Our target is a glyoxalase/fosfomycin resistance/dioxygenase domain-containing protein from Tsukamurella: MNSKKHERWRARLDDAVIEAHDWARRALAARHAPQVQTLALYVNDVDASAAWYQDALGVTWTREKHTAGPEHVSAQVDGLLIELYPRGDRPASRVRIELSVGDRFGNADQAPEPIPRRLTDPDGNTVVVTLRD

Our starting binder is a nanobody, numbered sequentially along its chain: EVQLVESGGGLVQPGGSLRLSCAASGFSFKYYGMSWVRQAPGKGLEWIGRIGFLGNRKYNPSLESLVTISRDNSKNTLYLQMNSLRAEDTATYYCARPSVFAPEDDPNGMDYWGQGTTVTVSS

Co-folded model of the target and the binder:
């Protein structure tokens, strides 16, 4: 009997077990890591910003009011809740948001600008949209 | 005060072309998507299409080959180009600003409407 053939079979089995163990360890770590649930922006004009982001990201907004806070709007983007609040007396938010989108995004009938895009929202925030591989 | 005023309607022969305009005022036009909707006599509202602030367009699939929506943000003006017109395209055509709280293709989800301009396609 060829013992070299048995050793190679056992080596392939050991490699598969190692790969499965590594996959399971990474999956468990990912389940317990922090996840961003909400991004709140404080904006000059909630209606204008909502319309702008609806066109930029394809979201539909929900009107919200909590007992103690101002009226605002929210939308879901891939499990992230984006909120737009009136800024009141505070400075408007100034952030850079980078997003990846699928190859069918914004390509309904006619798309005027190619991806990637760098956009400036009504309050001066930078929104970068790139293609997801 | 938000105002939308359509113009360019009239009588046109079958196979003809027509361009409608919508003058917008009272809001920051450049930040808003805009829609065209029509209503044939005795019929319900029919969504024609929408154009976003970047010029990204989406159309009712049944009308896509007949229409082109465009905008000029420097003039606060929305346009609808219609070609190869048929008798069934006879309708009142409305410029509308979509609600951010409704689907883009829902004609009942518009915040503001123009008065409409009538297009009649007849021999």
């Amino acid at each position: 009997m060829n013992s070299k053939k048995h050793e190679r079979w056992r080596a392939r089995l050991d490699d598969a077990v190692i790969e499965a163990h590594d996959w399971a360890r990474r999956a468990l770590a990912a389940r317990h890591a922090p996840q961003v649930q909400t991004l709140a922006l404080y904006v000059n004009d909630v209606d204008a910003s909502a319309a702008w982001y609806q066109d930029a990201l394809g979201v539909t907004w929900t009107r919200e009011k909590h007992t103690a806070g101002p009226e605002h709007v929210s939308a879901q983007v891939d499990g992230l809740l984006i909120e737009l609040y009136p800024r009141g007396d505070r400075p408007a938010s100034r952030v850079r948001i980078e997003l990846s989108v699928g190859d069918r995004f914004g390509n309904a009938d006619q798309a005027p600008e190619p991806i990637p895009r760098r956009l400036t929202d009504p309050d001066g925030n930078t929104v970068v949209v790139t293609l997801r591989d | 005060e938000v105002q939308l005023v359509e113009s360019g309607g009239g009588l046109v022969q079958p196979g003809g072309s027509l361009r409608l305009s919508c003058a917008a005022s009272g809001f920051s036009f450049k930040y808003y998507g805009m829609s065209w909707v029509r209503q044939a006599p005795g019929k319900g509202l029919e969504w024609i299409g929408r154009i976003g602030f970047l010029g990204n367009r989406k159309y009712n699939p049944s009308l896509e080959s007949l229409v082109t929506i465009s905008r000029d943000n420097s003039k606060n003006t929305l346009y609808l180009q219609m070609n190869s017109l048929r008798a069934e395209d006879t309708a009142t055509y409305y410029c509308a600003r979509p609600s951010v709280f409704a689907p883009e293709d829902d004609p009942n989800g518009m915040d503001y409407w123009g008065q409409g301009t009538t297009v009649t396609v007849s021999s």

The site centres on a helical stretch of the target from Asp47 to Ala56, flanked by Trp61 to Arg63 and by loops around Gln110 and Pro122. Every structure and outcome here is a computed prediction, not an experimental finding. Mutations always belong to the binder, and each variant is compared with the best so far, our working design.

We begin with aspartate in place of Lys30, which has no steady contact, and tyrosine in place of Phe101, which rests on target Trp61, Thr62, Arg63 and Val73. This variant is predicted to engage the target more strongly, and becomes the working design. Tyr101 keeps most of that packing and hydrogen-bonds to target Asp47, while binder Val100 loses a backbone bond. Asp30 makes no lasting contact, but either mutation could contribute.

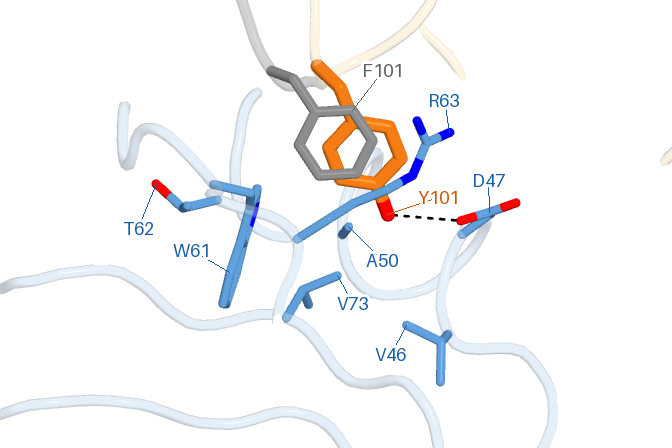
Tyrosine (orange) in place of Phe101 (gray), with target Asp47, Trp61 and Arg63 (blue). These views use one predicted model apiece and draw its polar contacts as dashes; the text counts only contacts that most of the models share.

Next comes tyrosine in place of Asp105, a CDR3 residue without a target partner. Predicted engagement is comparable, so we keep aspartate. The tyrosine finds no partner either, which probably explains the indifference.

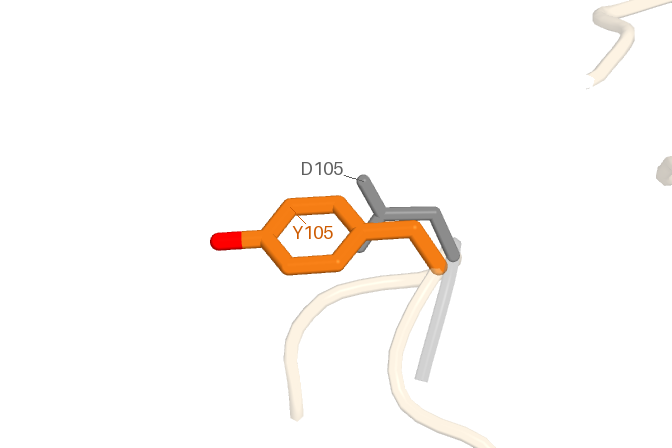
Tyrosine in place of Asp105, with no target residue nearby.

Now consider serine in place of Tyr31, whose ring lies against target Trp52 and Pro122. This makes for a far worse predicted binder, with no reliable placement on the target. Serine is presumably too small and polar to cover those rings.

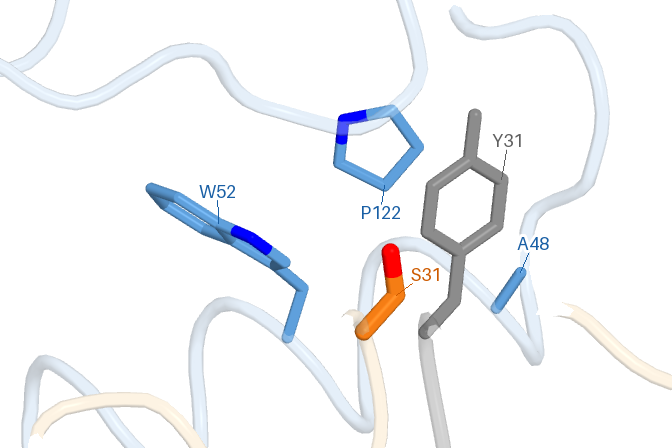
Serine in place of Tyr31, beside target Ala48, Trp52 and Pro122.

What about aspartate in place of Gly33, whose backbone hydrogen-bonds to target Asp55? The variant is expected to engage far less strongly, and its position is uncertain. A carboxylate here could both crowd the helix and repel that aspartate.

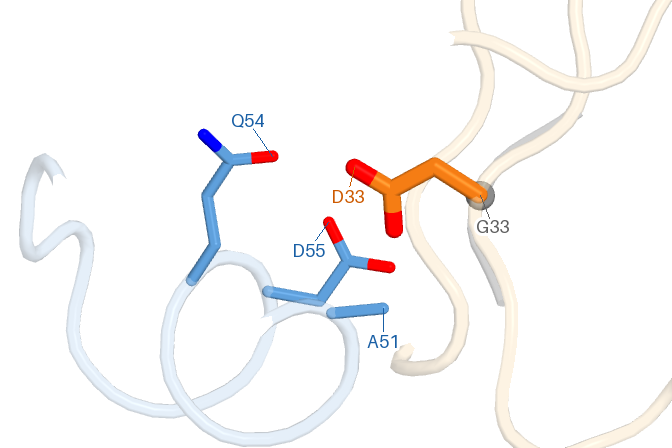
Aspartate in place of Gly33, overlaid on the earlier pose, with target Ala51, Gln54 and Asp55.

Here we combine serine in place of Gly33, leucine in place of Phe53, tyrosine in place of Val100 and valine in place of Ala102. Gly33 bonds to target Asp55, Phe53 covers target Trp52, Asp55 and Ala56, and Val100 meets target Ala50, Ala51 and Gln54; Ala102 has no regular partner. Modelled engagement is greatly reduced. No convincing complex emerges, and we cannot single out a cause.

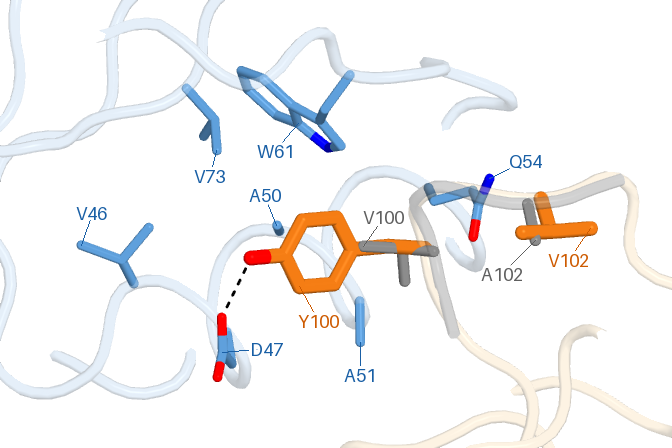
Tyrosine in place of Val100 and valine in place of Ala102, near target Ala50, Gln54 and Trp61.

Another combination puts alanine in place of Tyr31, tyrosine in place of Arg50, methionine in place of Phe53 and glycine in place of Asn56. Both original rings touch target Trp52, while Arg50 forms a salt bridge with target Asp55 and Asn56 grazes it. The prediction is a much worse binder, with no dependable orientation. Losing aromatic packing and a charge pair together is a plausible reason.

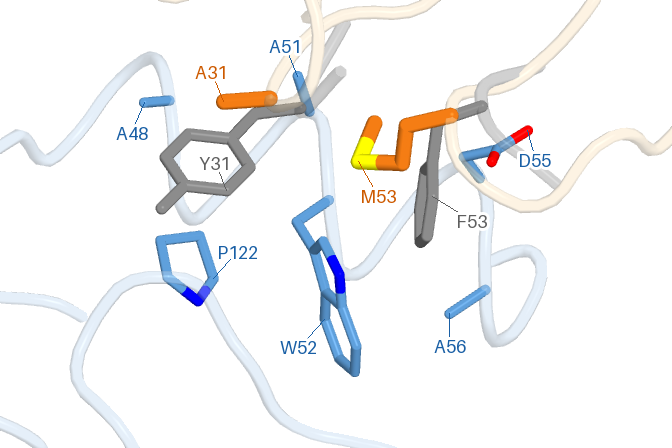
Methionine in place of Phe53 and alanine in place of Tyr31, around target Trp52, Asp55 and Pro122.

We return to the backbone contact with target Asp55, with lysine in place of Gly33. This variant is predicted to engage less strongly. Lysine leans on target Gln54 and hydrogen-bonds to it, as does the backbone of binder Val100. However, the original bond disappears, and binder Leu54 leaves target Leu119. The gains apparently fail to cover the losses.

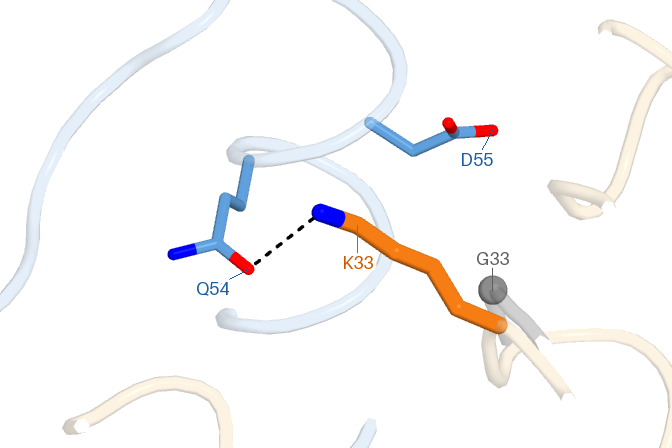
Lysine in place of Gly33, beside target Gln54 and Asp55.

Now take histidine in place of Gly33, glutamate in place of Arg50, threonine in place of Asn56 and isoleucine in place of Arg57. Arg57 touches target Gln110, and the others contact target Asp55, Asn56 only lightly. Computed engagement drops sharply, leaving no settled arrangement. Reversing a charge beside that aspartate may hurt, though this variant doesn't isolate the effect.

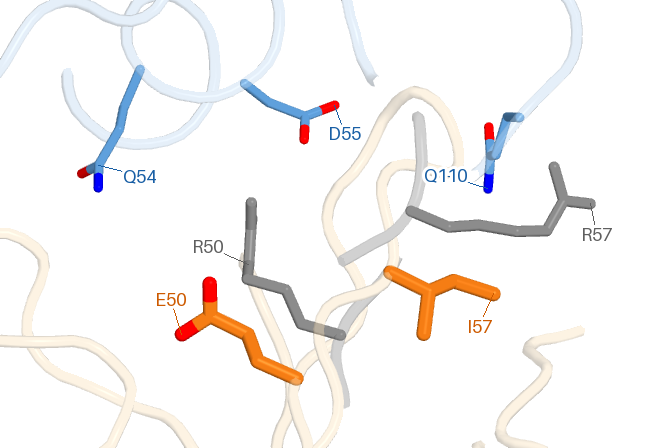
Isoleucine in place of Arg57 and glutamate in place of Arg50, with target Gln54, Asp55 and Gln110.

Then we have histidine in place of Gly33 alone, again at the bond to target Asp55. This makes for a far worse binder in the prediction, without a clear docking position. The likely problem is space: flexible lysine can partly adapt here, whereas a rigid ring may have nowhere to go.

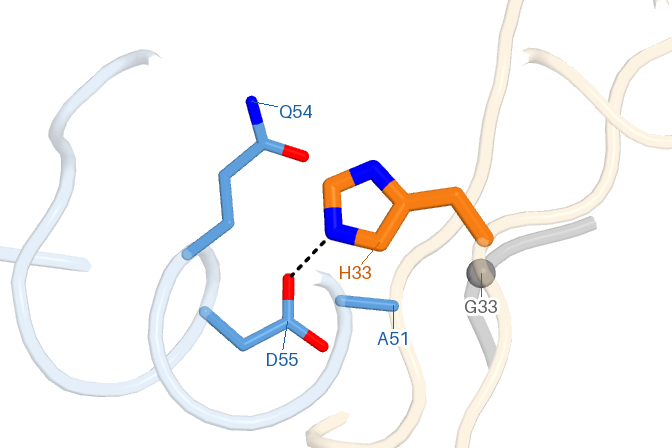
Histidine in place of Gly33, near target Ala51, Gln54 and Asp55.

Suppose we put threonine in place of Phe53 and tyrosine in place of Val100, both of which lie against the target helix. We get much weaker predicted engagement and no trustworthy placement. Threonine may leave target Trp52 uncovered, tyrosine may crowd target Ala50 and Ala51, or both.

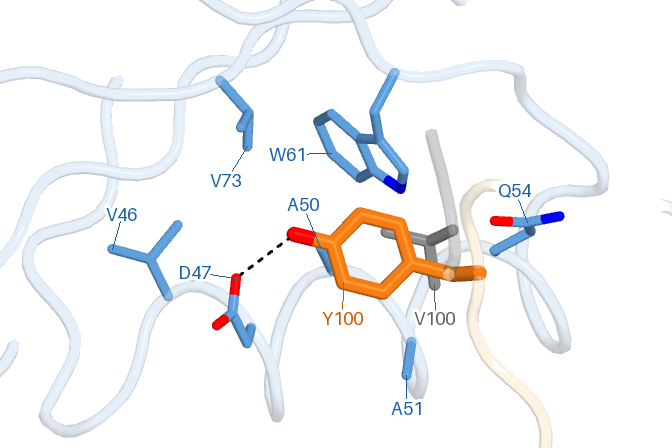
Tyrosine in place of Val100, with target Ala50, Ala51 and Trp61.

Next are glutamate in place of Asp30, proline in place of Glu104, tyrosine in place of Asp105 and serine in place of Asn108. None of the old residues touches the target consistently. Predicted engagement improves, and all four mutations join the working design.

The new residues make no steady contact either. Yet binder Val100 regains backbone bonds to target Gln54 and Trp61, while binder Tyr101 trades its bond to target Asp47 for packing against target Thr62. Proline restricts backbone motion, so a better-shaped CDR3 is one possibility, but no single mutation earns the credit.

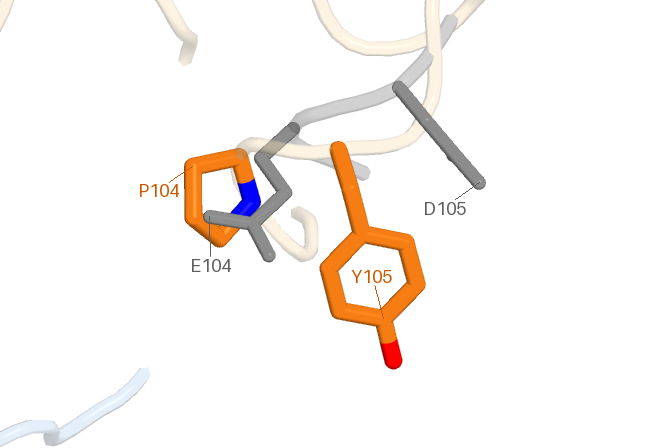
Proline in place of Glu104 and tyrosine in place of Asp105, with no target residue nearby.

Consider leucine in place of Tyr31, which now adds a backbone bond with target Trp52 to its packing on target Trp52 and Pro122. The result is a far worse modelled binder. Leucine holds only the proline contact, and binder Arg57 and Tyr59 lose their bonds to target Asp109. Hydrophobicity alone seems insufficient here.

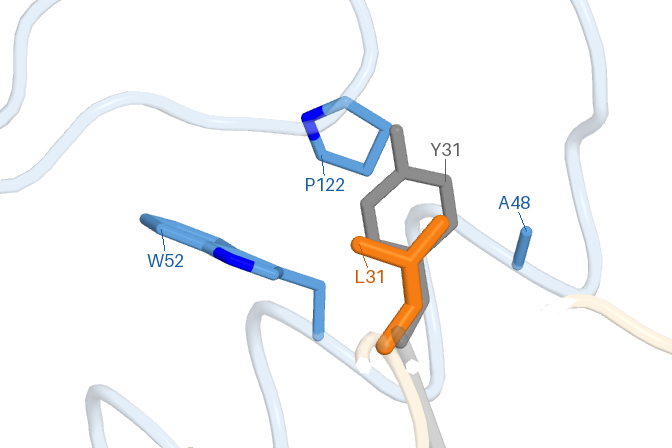
Leucine in place of Tyr31, beside target Ala48, Trp52 and Pro122.

We move to arginine in place of Tyr32, valine in place of Phe53, serine in place of Leu54 and leucine in place of Tyr59. Tyr32 and Phe53 line the target helix, Leu54 covers target Pro112 and Leu119, and Tyr59 meets target Asp109. This variant is expected to engage far less strongly.

Arg32 retains only target Ala51, Val53 loses target Ala56, Ser54 merely brushes target Asp55, and Leu59 bonds through its backbone to target Gln110. The combined loss of nonpolar packing probably matters.

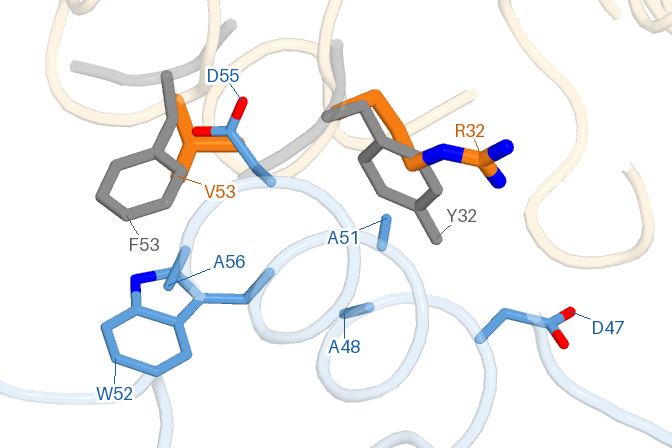
Valine in place of Phe53 and arginine in place of Tyr32, along target Ala48, Ala51, Trp52 and Asp55.

Now we pair glutamine in place of Tyr31 with methionine in place of Tyr101, replacing rings that sit against target Trp52 and Trp61 respectively. Computed engagement is heavily reduced, and the complex is poorly defined. Flexible chains may be poor substitutes for flat rings, although we can't apportion the loss.

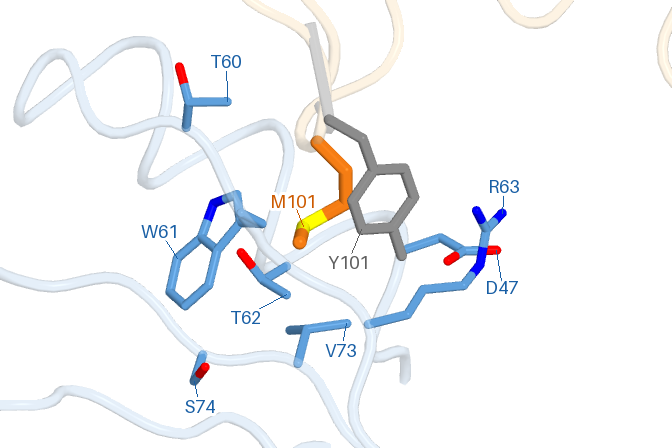
Methionine in place of Tyr101, overlaid on the earlier pose, with target Trp61, Arg63 and Val73.

What about phenylalanine in place of Leu54, which touches target Pro112 and Leu119? This makes for a better predicted binder, and we carry it forward. The ring meets target Pro112 and Arg117, while binder Phe53 takes up target Leu119 and binder Asn56 reaches target Ala111. Aromatic faces suit proline and arginine, and the broader packing seems to outweigh lost backbone bonds to target Asp109.

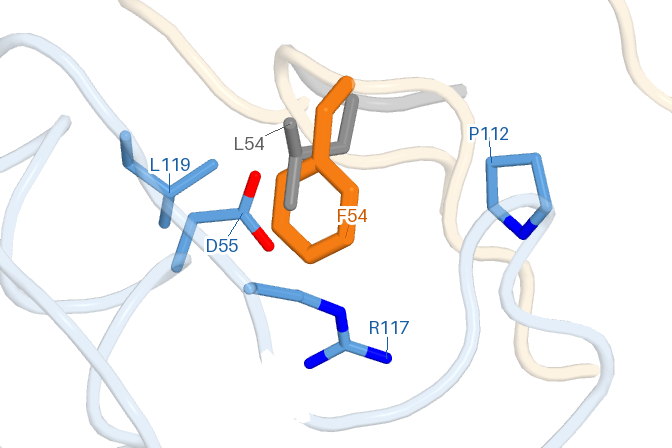
Phenylalanine in place of Leu54, with target Pro112, Arg117 and Leu119.

Here is tryptophan in place of Tyr32, with asparagine in place of Ala102. Tyr32 covers target Ala48 and Ala51, hydrogen-bonding to the former, and Ala102's backbone now bonds to target Gln54. The variant is predicted to engage about as strongly, so the working design stays. Asn102 preserves its backbone bond, while Trp32 loses tyrosine's hydrogen bond but adds packing on target Asp47, perhaps an even trade.

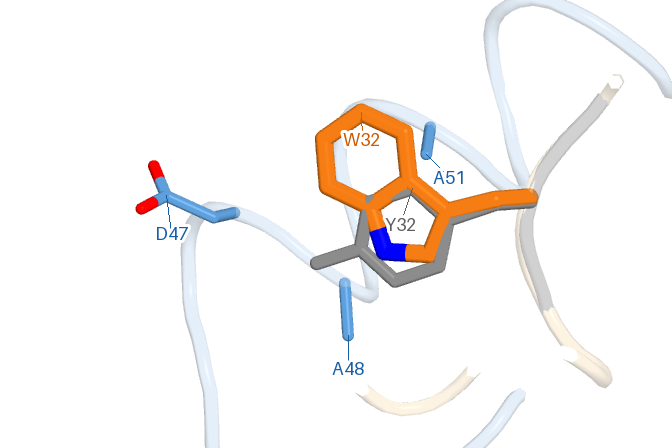
Tryptophan in place of Tyr32, beside target Asp47, Ala48 and Ala51.

Take phenylalanine in place of Tyr31, currently against target Ala48, Trp52 and Pro122. Modelled engagement is comparable, and we retain tyrosine. Phenylalanine makes the same contacts, though binder Ser99 loses a bond to target Gln54. Set beside serine and leucine, this suggests the ring matters and the hydroxyl is dispensable.

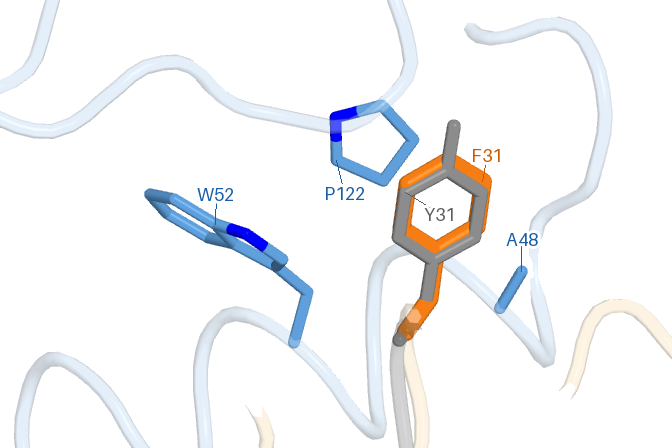
Phenylalanine in place of Tyr31, beside target Ala48, Trp52 and Pro122.

Now we put leucine in place of Phe54, phenylalanine in place of Tyr101, glutamate in place of Pro104 and asparagine in place of Ser108. Phe54 touches target Pro112 and Arg117, Tyr101 covers the patch around target Trp61, and the others lack steady partners. These reversions make for a far worse predicted binder. Phe101 keeps the packing, but Leu54 touches only target Leu119, which binder Phe53 releases, and backbone bonds to target Gln110 and Gln54 are lost. Both packing and loop shape may be involved.

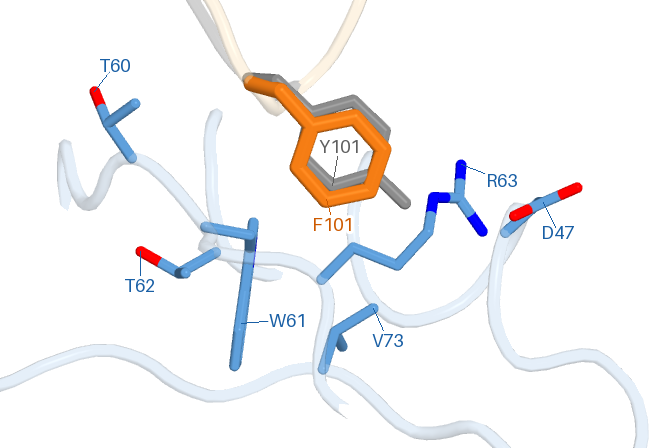
Phenylalanine in place of Tyr101, with target Trp61, Thr62, Arg63 and Val73.

Our best design therefore carries Glu30, Phe54, Tyr101, Pro104, Tyr105 and Ser108. It is predicted to bind far better than the start, with a confidently modelled interface.

Its sequence is: EVQLVESGGGLVQPGGSLRLSCAASGFSFEYYGMSWVRQAPGKGLEWIGRIGFFGNRKYNPSLESLVTISRDNSKNTLYLQMNSLRAEDTATYYCARPSVYAPPYDPSGMDYWGQGTTVTVSS

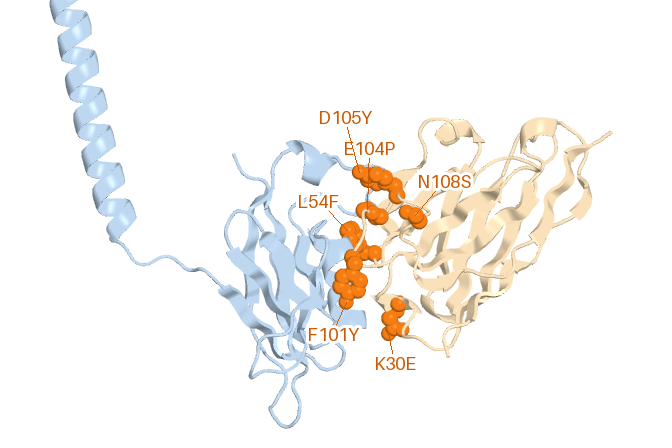
The final complex, with the target pale blue, the binder pale orange and the mutated side chains as orange spheres.

So what does this target want? The predictions favor aromatic rings along its helix and neighbouring patches. On the binder, that means tyrosine or phenylalanine at 31 against target Trp52 and Pro122, tyrosine or possibly tryptophan at 32, and phenylalanine at 54 against target Pro112 and Arg117. They also favor keeping binder Phe53, compact Val100, a ring at 101 and Arg50, though that evidence comes from combined mutations. Binder residues outside the interface, particularly in CDR3, may help by positioning backbone hydrogen bonds.

The predictions argue against adding a side chain at binder Gly33, removing the ring at 31, or stripping several packing residues together, and they suggest keeping negative charge away from target Asp55.